# A nanobody against FeoA

An arginine stands on a helix of the iron transporter FeoA from Phyllobacteriaceae, with acidic and nonpolar side chains around it. That patch is the middle of our site, and our binder is a 120-residue nanobody. Every structure and binding effect we discuss is a computed prediction, and none has been measured.

The target sequence, possibly a single domain of the protein: MTTHGQFRLGQARRGQRGIIAAVGRSPGATNGRDEVFDVELERRLLEIGFVEGARVEVLHEGFLGRDPIAVKVDSMRVALRRHEADMILVREAPAQGPAGTAPR

The starting nanobody: QVQLQESGGGLVQPGGSLRLSCAASGSISSGKILGWYRQDPGKGRELVALIREGFPPAYAGSVKGRFTISRDNAKNTVYLEMSSLKPEDTAVYYCNAFDYKRGREPRDFWGQGTQVTVSS

A model of the two together, with the target as the first chain:
Amino acid sequence: MTTHGQFRLGQARRGQRGIIAAVGRSPGATNGRDEVFDVELERRLLEIGFVEGARVEVLHEGFLGRDPIAVKVDSMRVALRRHEADMILVREAPAQGPAGTAPR
Amino acid sequence: QVQLQESGGGLVQPGGSLRLSCAASGSISSGKILGWYRQDPGKGRELVALIREGFPPAYAGSVKGRFTISRDNAKNTVYLEMSSLKPEDTAVYYCNAFDYKRGREPRDFWGQGTQVTVSS
């Protein structure tokens, strides 16, 4: 089930921020041979601190908006490839900077 | 603190079936990842199956279609139903709980293991 106001961190642009809602493959996602890889990636992300409730912000993007992205998670700065960051579902934070900015 | 106790291992002929159980004591958060690993003599532990609320179960390719992981939240127990067993499934099977929470070091809990032997 998709909730409104959520985005995958791997699809985010510099300056997007929010609260981590979940880490891991979405329910109903394909169960190919990558299941073990996804589990290992999920555990590494959780170990670093990408857990539900943590604050996250995209600080920098790679050349032409590509890999890697630099992400602040709570008080840490971590570089992620976008495919790694796609495991992270973020609930967009309300009322950023100037109040009530409409979506672009 | 989480304590894990496996049961259900034993000796079985090829093609047979077994059901492993892992009873967990203590508080398990809704974000915990529960699962089964196995270890052959002389090798490292390898993932067999994992289960987590809100996500589909995950399986190693070598057991997919033959093994099924399930969870009974009321009994705080995880099961591994094993069918079409092969000699290569011979191993010690360990229950694992990976416990994580914001602001705290994640923790791994392991059972002591239960032997599964598939021999003709």

We number straight along each chain, without an antibody scheme. Our arginine is the target's R43. In the starting model, the binder's Y37 and N96 hydrogen-bond to it, D108 forms a salt bridge with it, and F98 lies against it. Each candidate is made from the working design, the best so far, and compared with it. Edits always refer to the binder.

## CDR3 and CDR1

We begin in CDR3 with K101G, and predicted binding is essentially unchanged. The lysine only grazes the target's V51, as does the glycine. Elsewhere, the hydrogen bond from the binder's N96 to the target's R43 disappears at no evident cost. The lysine side chain seems to contribute little, and the working design stays as it is.

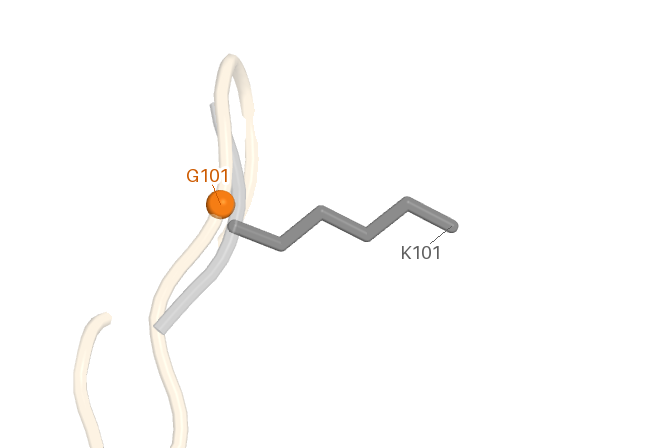
K101G has no target residue near enough to draw; in these close-ups the old side chain is gray, the new one orange and the target blue. In every panel, a dashed line is a polar contact in that particular model; the description keeps to bonds found in a majority of the models.

D99W, also in CDR3, is predicted to be harmless, though no help. Neither the aspartate nor the tryptophan keeps a steady contact with FeoA. A large aromatic ring presumably earns nothing without a surface to lie on, and we leave the edit behind.

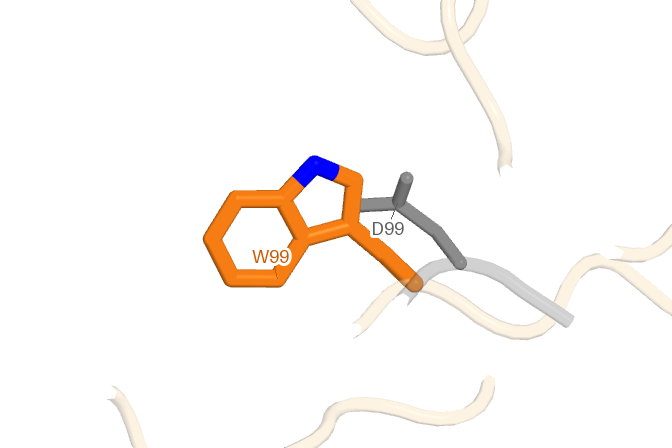
D99W is shown with no target residue close enough to be drawn.

In CDR1, I33T scores below the working design. The isoleucine brushes the target's E42 and L46, while with threonine the complex cannot be modelled with confidence. Threonine may give up nonpolar surface while being too short to put its hydroxyl to use. We keep the isoleucine.

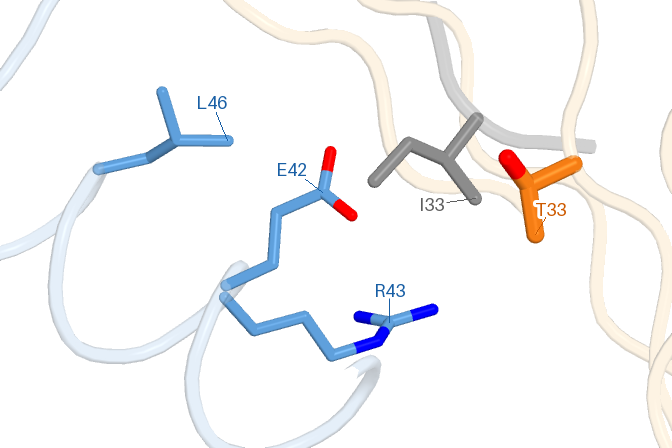
I33T is shown with the target's E42, R43 and L46.

Back in CDR3, R102L is predicted to impair binding. The arginine lies along the target's V51, G53 and A54, hydrogen-bonds to the G53 backbone and forms a salt bridge with D74, despite the like charge of the target's R55 nearby. Leucine can supply neither polar interaction, a plausible reason why its model finds no reliable placement.

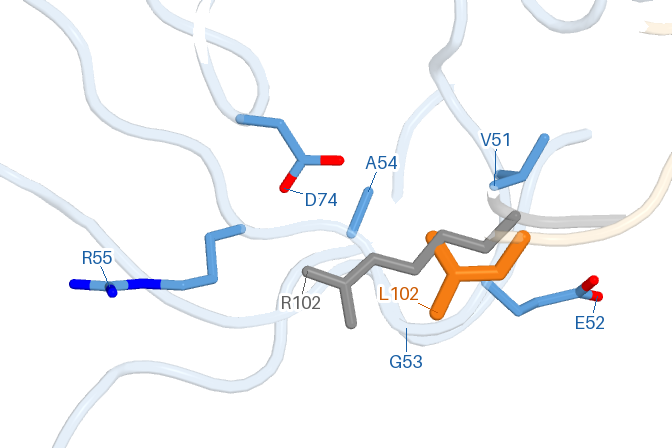
R102L is shown with the target's V51, E52, G53, A54, R55 and D74.

R102N is far inferior by the score. Again there is no trustworthy pose to inspect. Asparagine is polar but short, so it probably cannot both cover the target's G53 and A54 and reach D74, as arginine does. Neither replacement is carried forward.

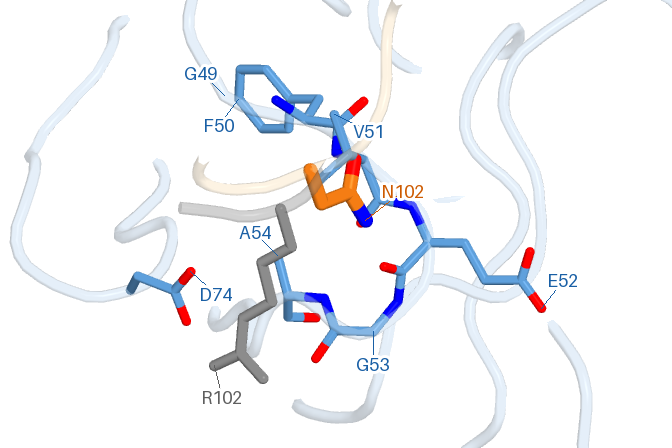
R102N, laid onto the earlier design's pose, is shown with the target's G49 through A54 and D74.

## CDR2 and CDR3 facing E42 and D74

With R52D, in CDR2, predicted binding is sharply reduced. The binder's arginine forms a salt bridge with the target's E42 and a hydrogen bond to the backbone of V23. Aspartate would bring a negative charge toward that glutamate, and repulsion is a reasonable guess, although the variant's pose is too uncertain to show it.

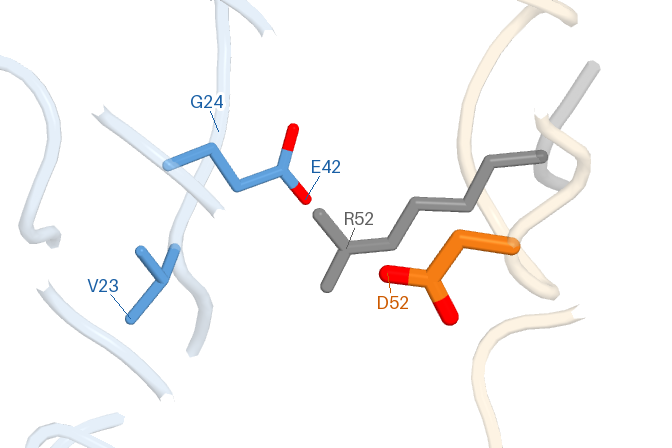
R52D is shown with the target's V23, G24 and E42.

The CDR3 pair R102Y and P106G scores far below the working design. It removes both the arginine that pairs with the target's D74 and a proline that rests against the target's E47. No dependable pose emerges, and this candidate alone cannot tell us which edit is responsible. We take neither.

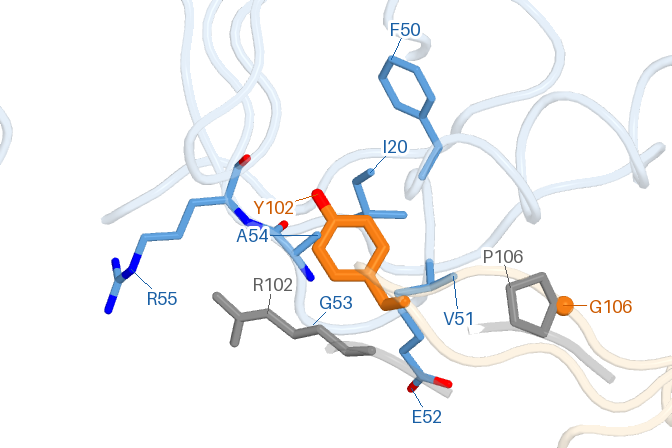
R102Y and P106G, laid onto the earlier design's pose, are shown with the target's I20 and F50 through R55.

R52S, in CDR2, is predicted to be very harmful. Its model, too, leaves the binder's placement unsettled. Serine brings no negative charge, so repulsion cannot be the whole story at this position. More likely its small side chain falls short of the target's E42.

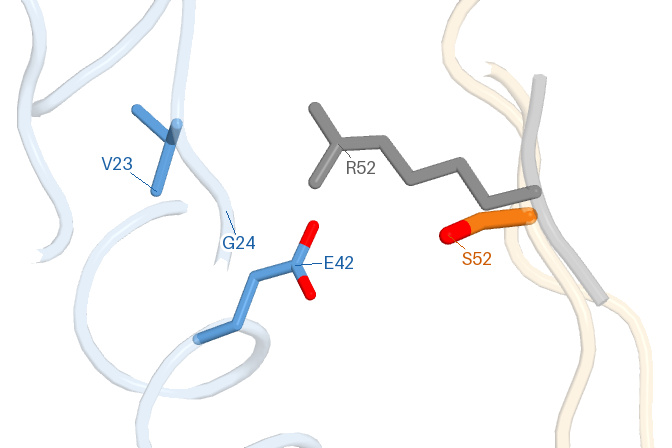
R52S is shown with the target's V23, G24 and E42.

R52N leaves predicted binding about where it is. The salt bridge and the bond to the target's V23 backbone are gone, but asparagine hydrogen-bonds to E42. We can infer that a positive charge is optional here, provided a hydrogen-bond donor reaches the glutamate. With nothing gained, the working design keeps its arginine.

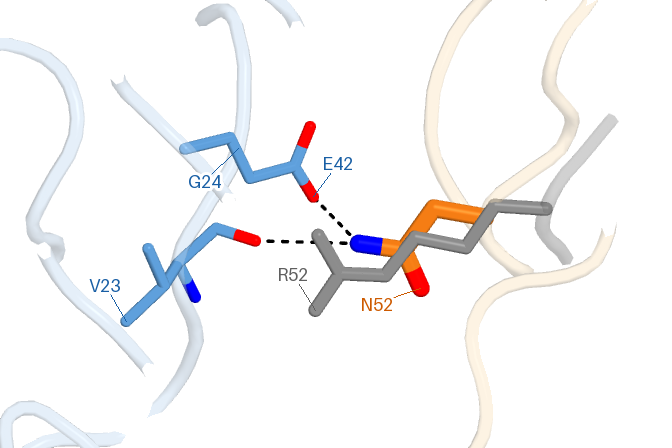
R52N is shown with the target's V23, G24 and E42.

Combining R102Y with E105P in CDR3 is predicted to be harmless. Tyrosine lies against the target's G53, A54 and D74 and hydrogen-bonds to D74, while position 105 makes no lasting contact as either glutamate or proline. Tyrosine seems to share arginine's useful combination of length, packing surface and a donor at the tip. We cannot rule out help from the proline, and the pair is not adopted.

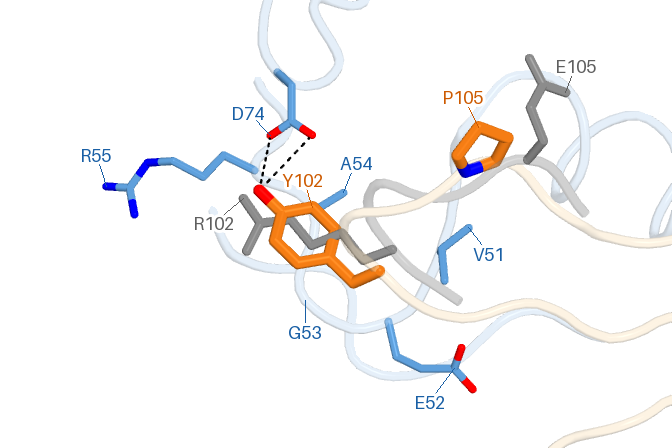
R102Y and E105P are shown with the target's V51 through R55 and D74.

## The helical face

Y59F in CDR2, together with F98I in CDR3, is predicted to impair binding severely. The tyrosine bonds to the target's E35 through its backbone, which phenylalanine could also do in principle. F98 spreads over the target's R43, L46 and E47, and a branched isoleucine may cover them poorly. That casts suspicion on F98I, but the pose is unreliable and the two effects cannot be separated. Both edits are dropped.

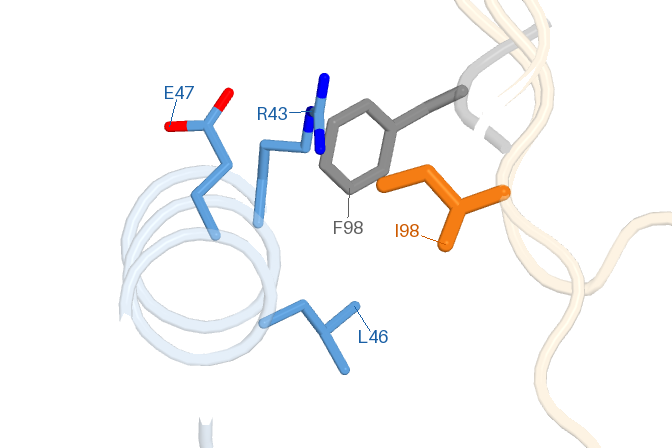
F98I is shown with the target's R43, L46 and E47.

I33Q, in CDR1, is far superior by the score. Where isoleucine only skims the target's E42 and L46, glutamine hydrogen-bonds to E42 and R43. Its amide can both donate and accept, which suits an acid and a base sitting side by side. Given the threonine result, reach appears to matter as well as polarity. This candidate becomes the working design.

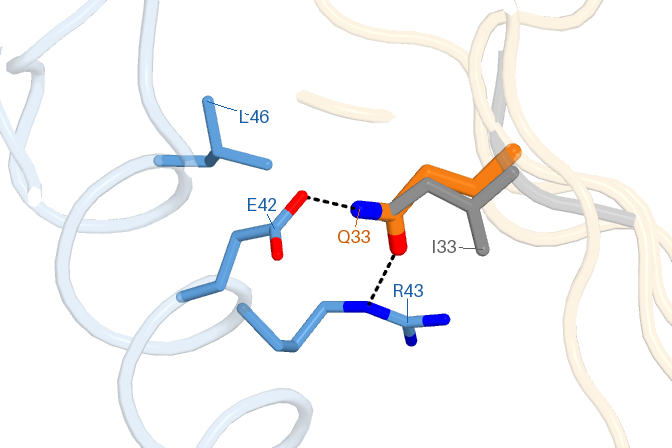
I33Q is shown with the target's E42, R43 and L46.

For A58V, in CDR2, predicted binding is practically unchanged. Alanine touches the target's E35; valine touches E35 and V39, and the binder's R52 now also leans on the target's E42. The contacts do not explain why this extra packing brings no benefit. We stay with alanine.

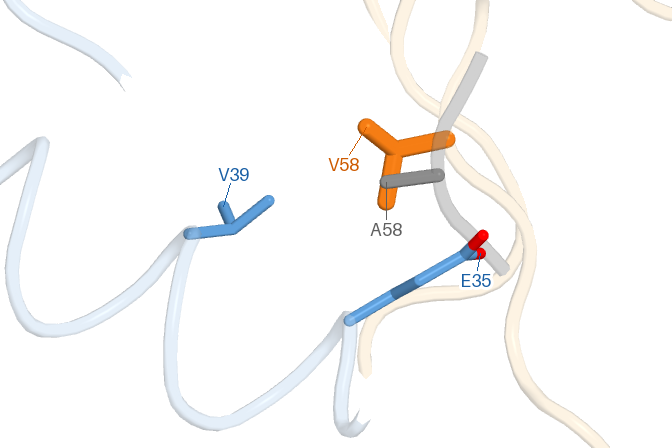
A58V is shown with the target's E35 and V39.

P106G on its own scores far below the working design. This CDR3 proline sits against the target's E47, whereas glycine holds no steady contact. Proline also restricts the backbone, so glycine may loosen the whole loop. The result suggests that P106G could account for the earlier loss alongside R102Y, although that pair lacked Q33. The proline stays.

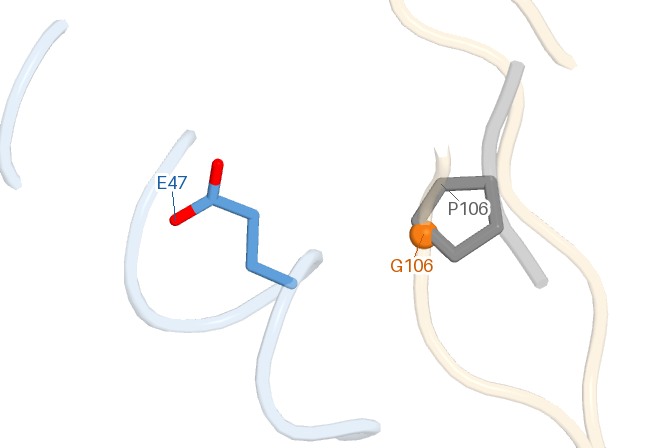
P106G is shown with the target's E47.

## The CDR2 tip and the target's loop

G54I and F55W, made together in CDR2, are predicted to improve binding. The glycine has no steady contact, and isoleucine only just reaches the target's A22. Phenylalanine covers the target's V23, G24 and R25; tryptophan extends that cover to S26 and hydrogen-bonds to the V23 backbone. The binder's P56 also settles against S26. The broader ring, with its NH donor, is an appealing explanation, but neither edit is tested alone. Both enter the working design.

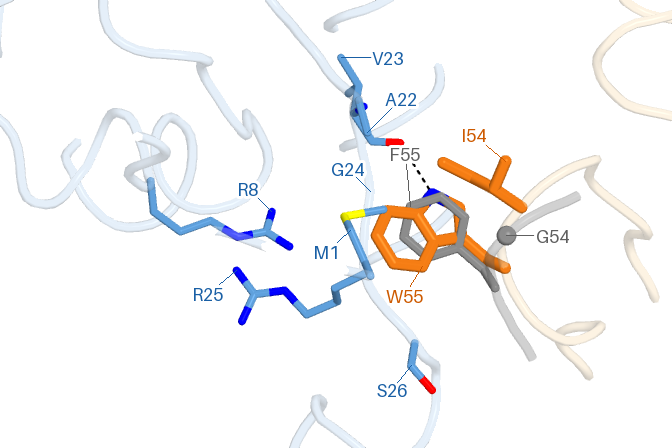
G54I and F55W are shown with the target's M1, R8 and A22 through S26.

E53S with W55R, in the same loop, is inferior by the score. Position 53 stays clear of FeoA as either glutamate or serine. The new arginine touches the target's G24 and bonds to the R25 backbone, but gives up tryptophan's wider coverage and its bond to V23. The binder's P56 also loses its packing on the target's S26 and P27, and its K64 no longer rests against E35. We discard the pair.

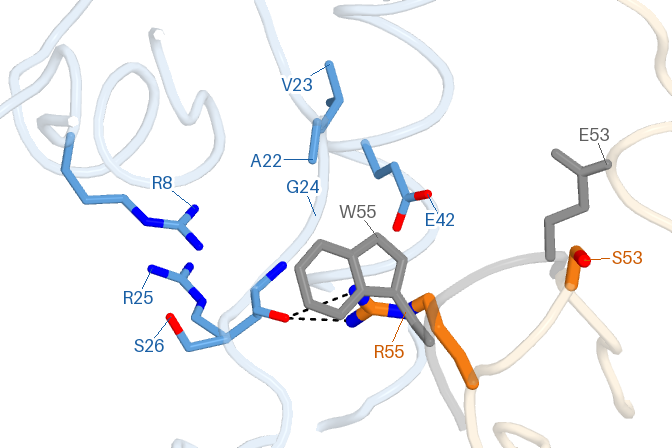
E53S and W55R are shown with the target's R8, A22 through S26, and E42.

W55R alone is also predicted to be harmful. The arginine makes the same contacts, and the binder's P56 and K64 lose the same packing, although its A58 gains contact with the target's E35. So W55R is enough to cause a decline without E53S. A broad ring apparently fits this target loop better than a flexible, charged chain, and we keep tryptophan.

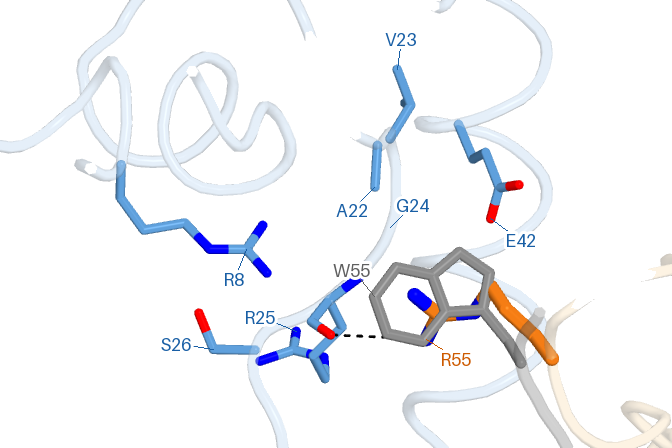
W55R is shown with the target's R8, A22 through S26, and E42.

## Across from E42 and R43

With F98L, in CDR3, predicted binding is reduced. Phenylalanine spans the target's R43, L46 and E47, while leucine retains only R43. Being nonpolar seems insufficient here, since it takes the ring's breadth to cover this stretch of helix. That fits our suspicion about F98I, and the phenylalanine stays.

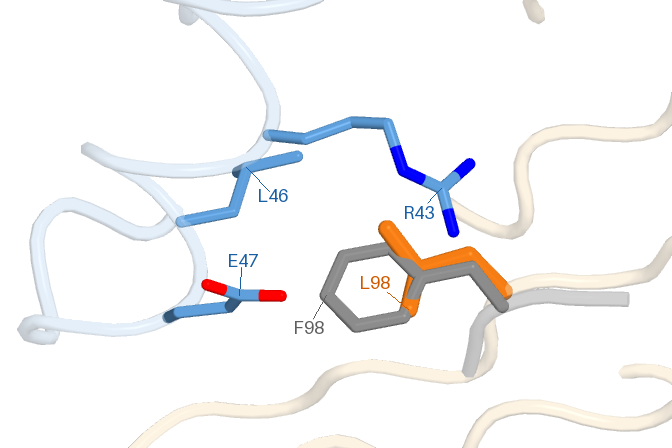
F98L is shown with the target's R43, L46 and E47.

R52G, in CDR2, is predicted to impair binding greatly. The arginine's salt bridge to the target's E42 has no possible substitute in glycine, and the model yields no credible pose. As with aspartate and serine, the likely problem is that no donor reaches E42. The edit is not kept.

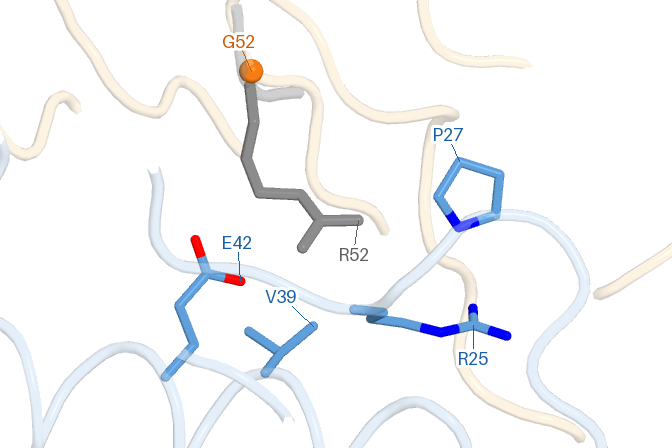
R52G is shown with the target's R25, P27, V39 and E42.

## What FeoA wants from a binder

The best design overall carries I33Q, G54I and F55W. It scores far above the starting nanobody, and its interface is predicted with confidence.

Its sequence: QVQLQESGGGLVQPGGSLRLSCAASGSISSGKQLGWYRQDPGKGRELVALIREIWPPAYAGSVKGRFTISRDNAKNTVYLEMSSLKPEDTAVYYCNAFDYKRGREPRDFWGQGTQVTVSS

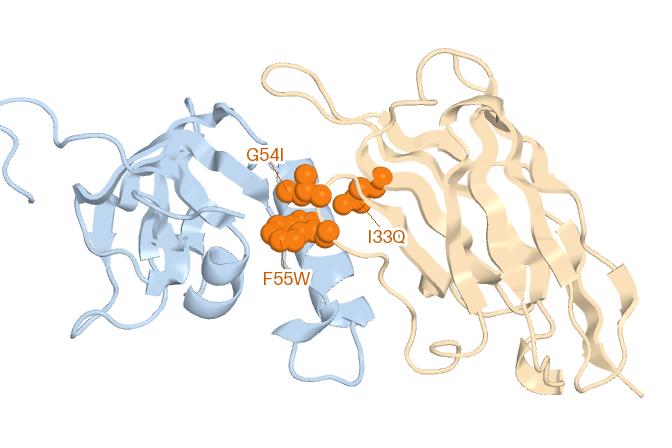
The whole final complex is shown with the target pale blue, the binder pale orange and the side chains that differ from the start as orange spheres.

The predictions favor polar partners that reach the target's E42 and R43. At binder position 33 that means glutamine, which bonds to both when introduced and retains E42 in the final model. Position 52 wants a donor for E42, either arginine or, in the starting background, asparagine. The binder's Y37 and D108 engage R43, L47 and L50 cover the target's valines, and Y59 and K64 hold E35, though no single edit tests these roles.

On either side, the predictions favor broad side chains: phenylalanine at 98 over the helix, and tryptophan at 55, accompanied by I54, over the target's V23 to S26. Position 102 suits a long side chain that can pack and donate to the target's D74, either arginine or tyrosine paired with E105P. Proline is worth keeping at 106, perhaps for loop shape, since its contact with E47 is not evident in the final model.

Edits at 58, 99 and 101 make little predicted difference. What the predictions advise against is threonine at 33, aspartate, serine or glycine at 52, arginine at 55, leucine at 98, leucine or asparagine at 102, and glycine at 106.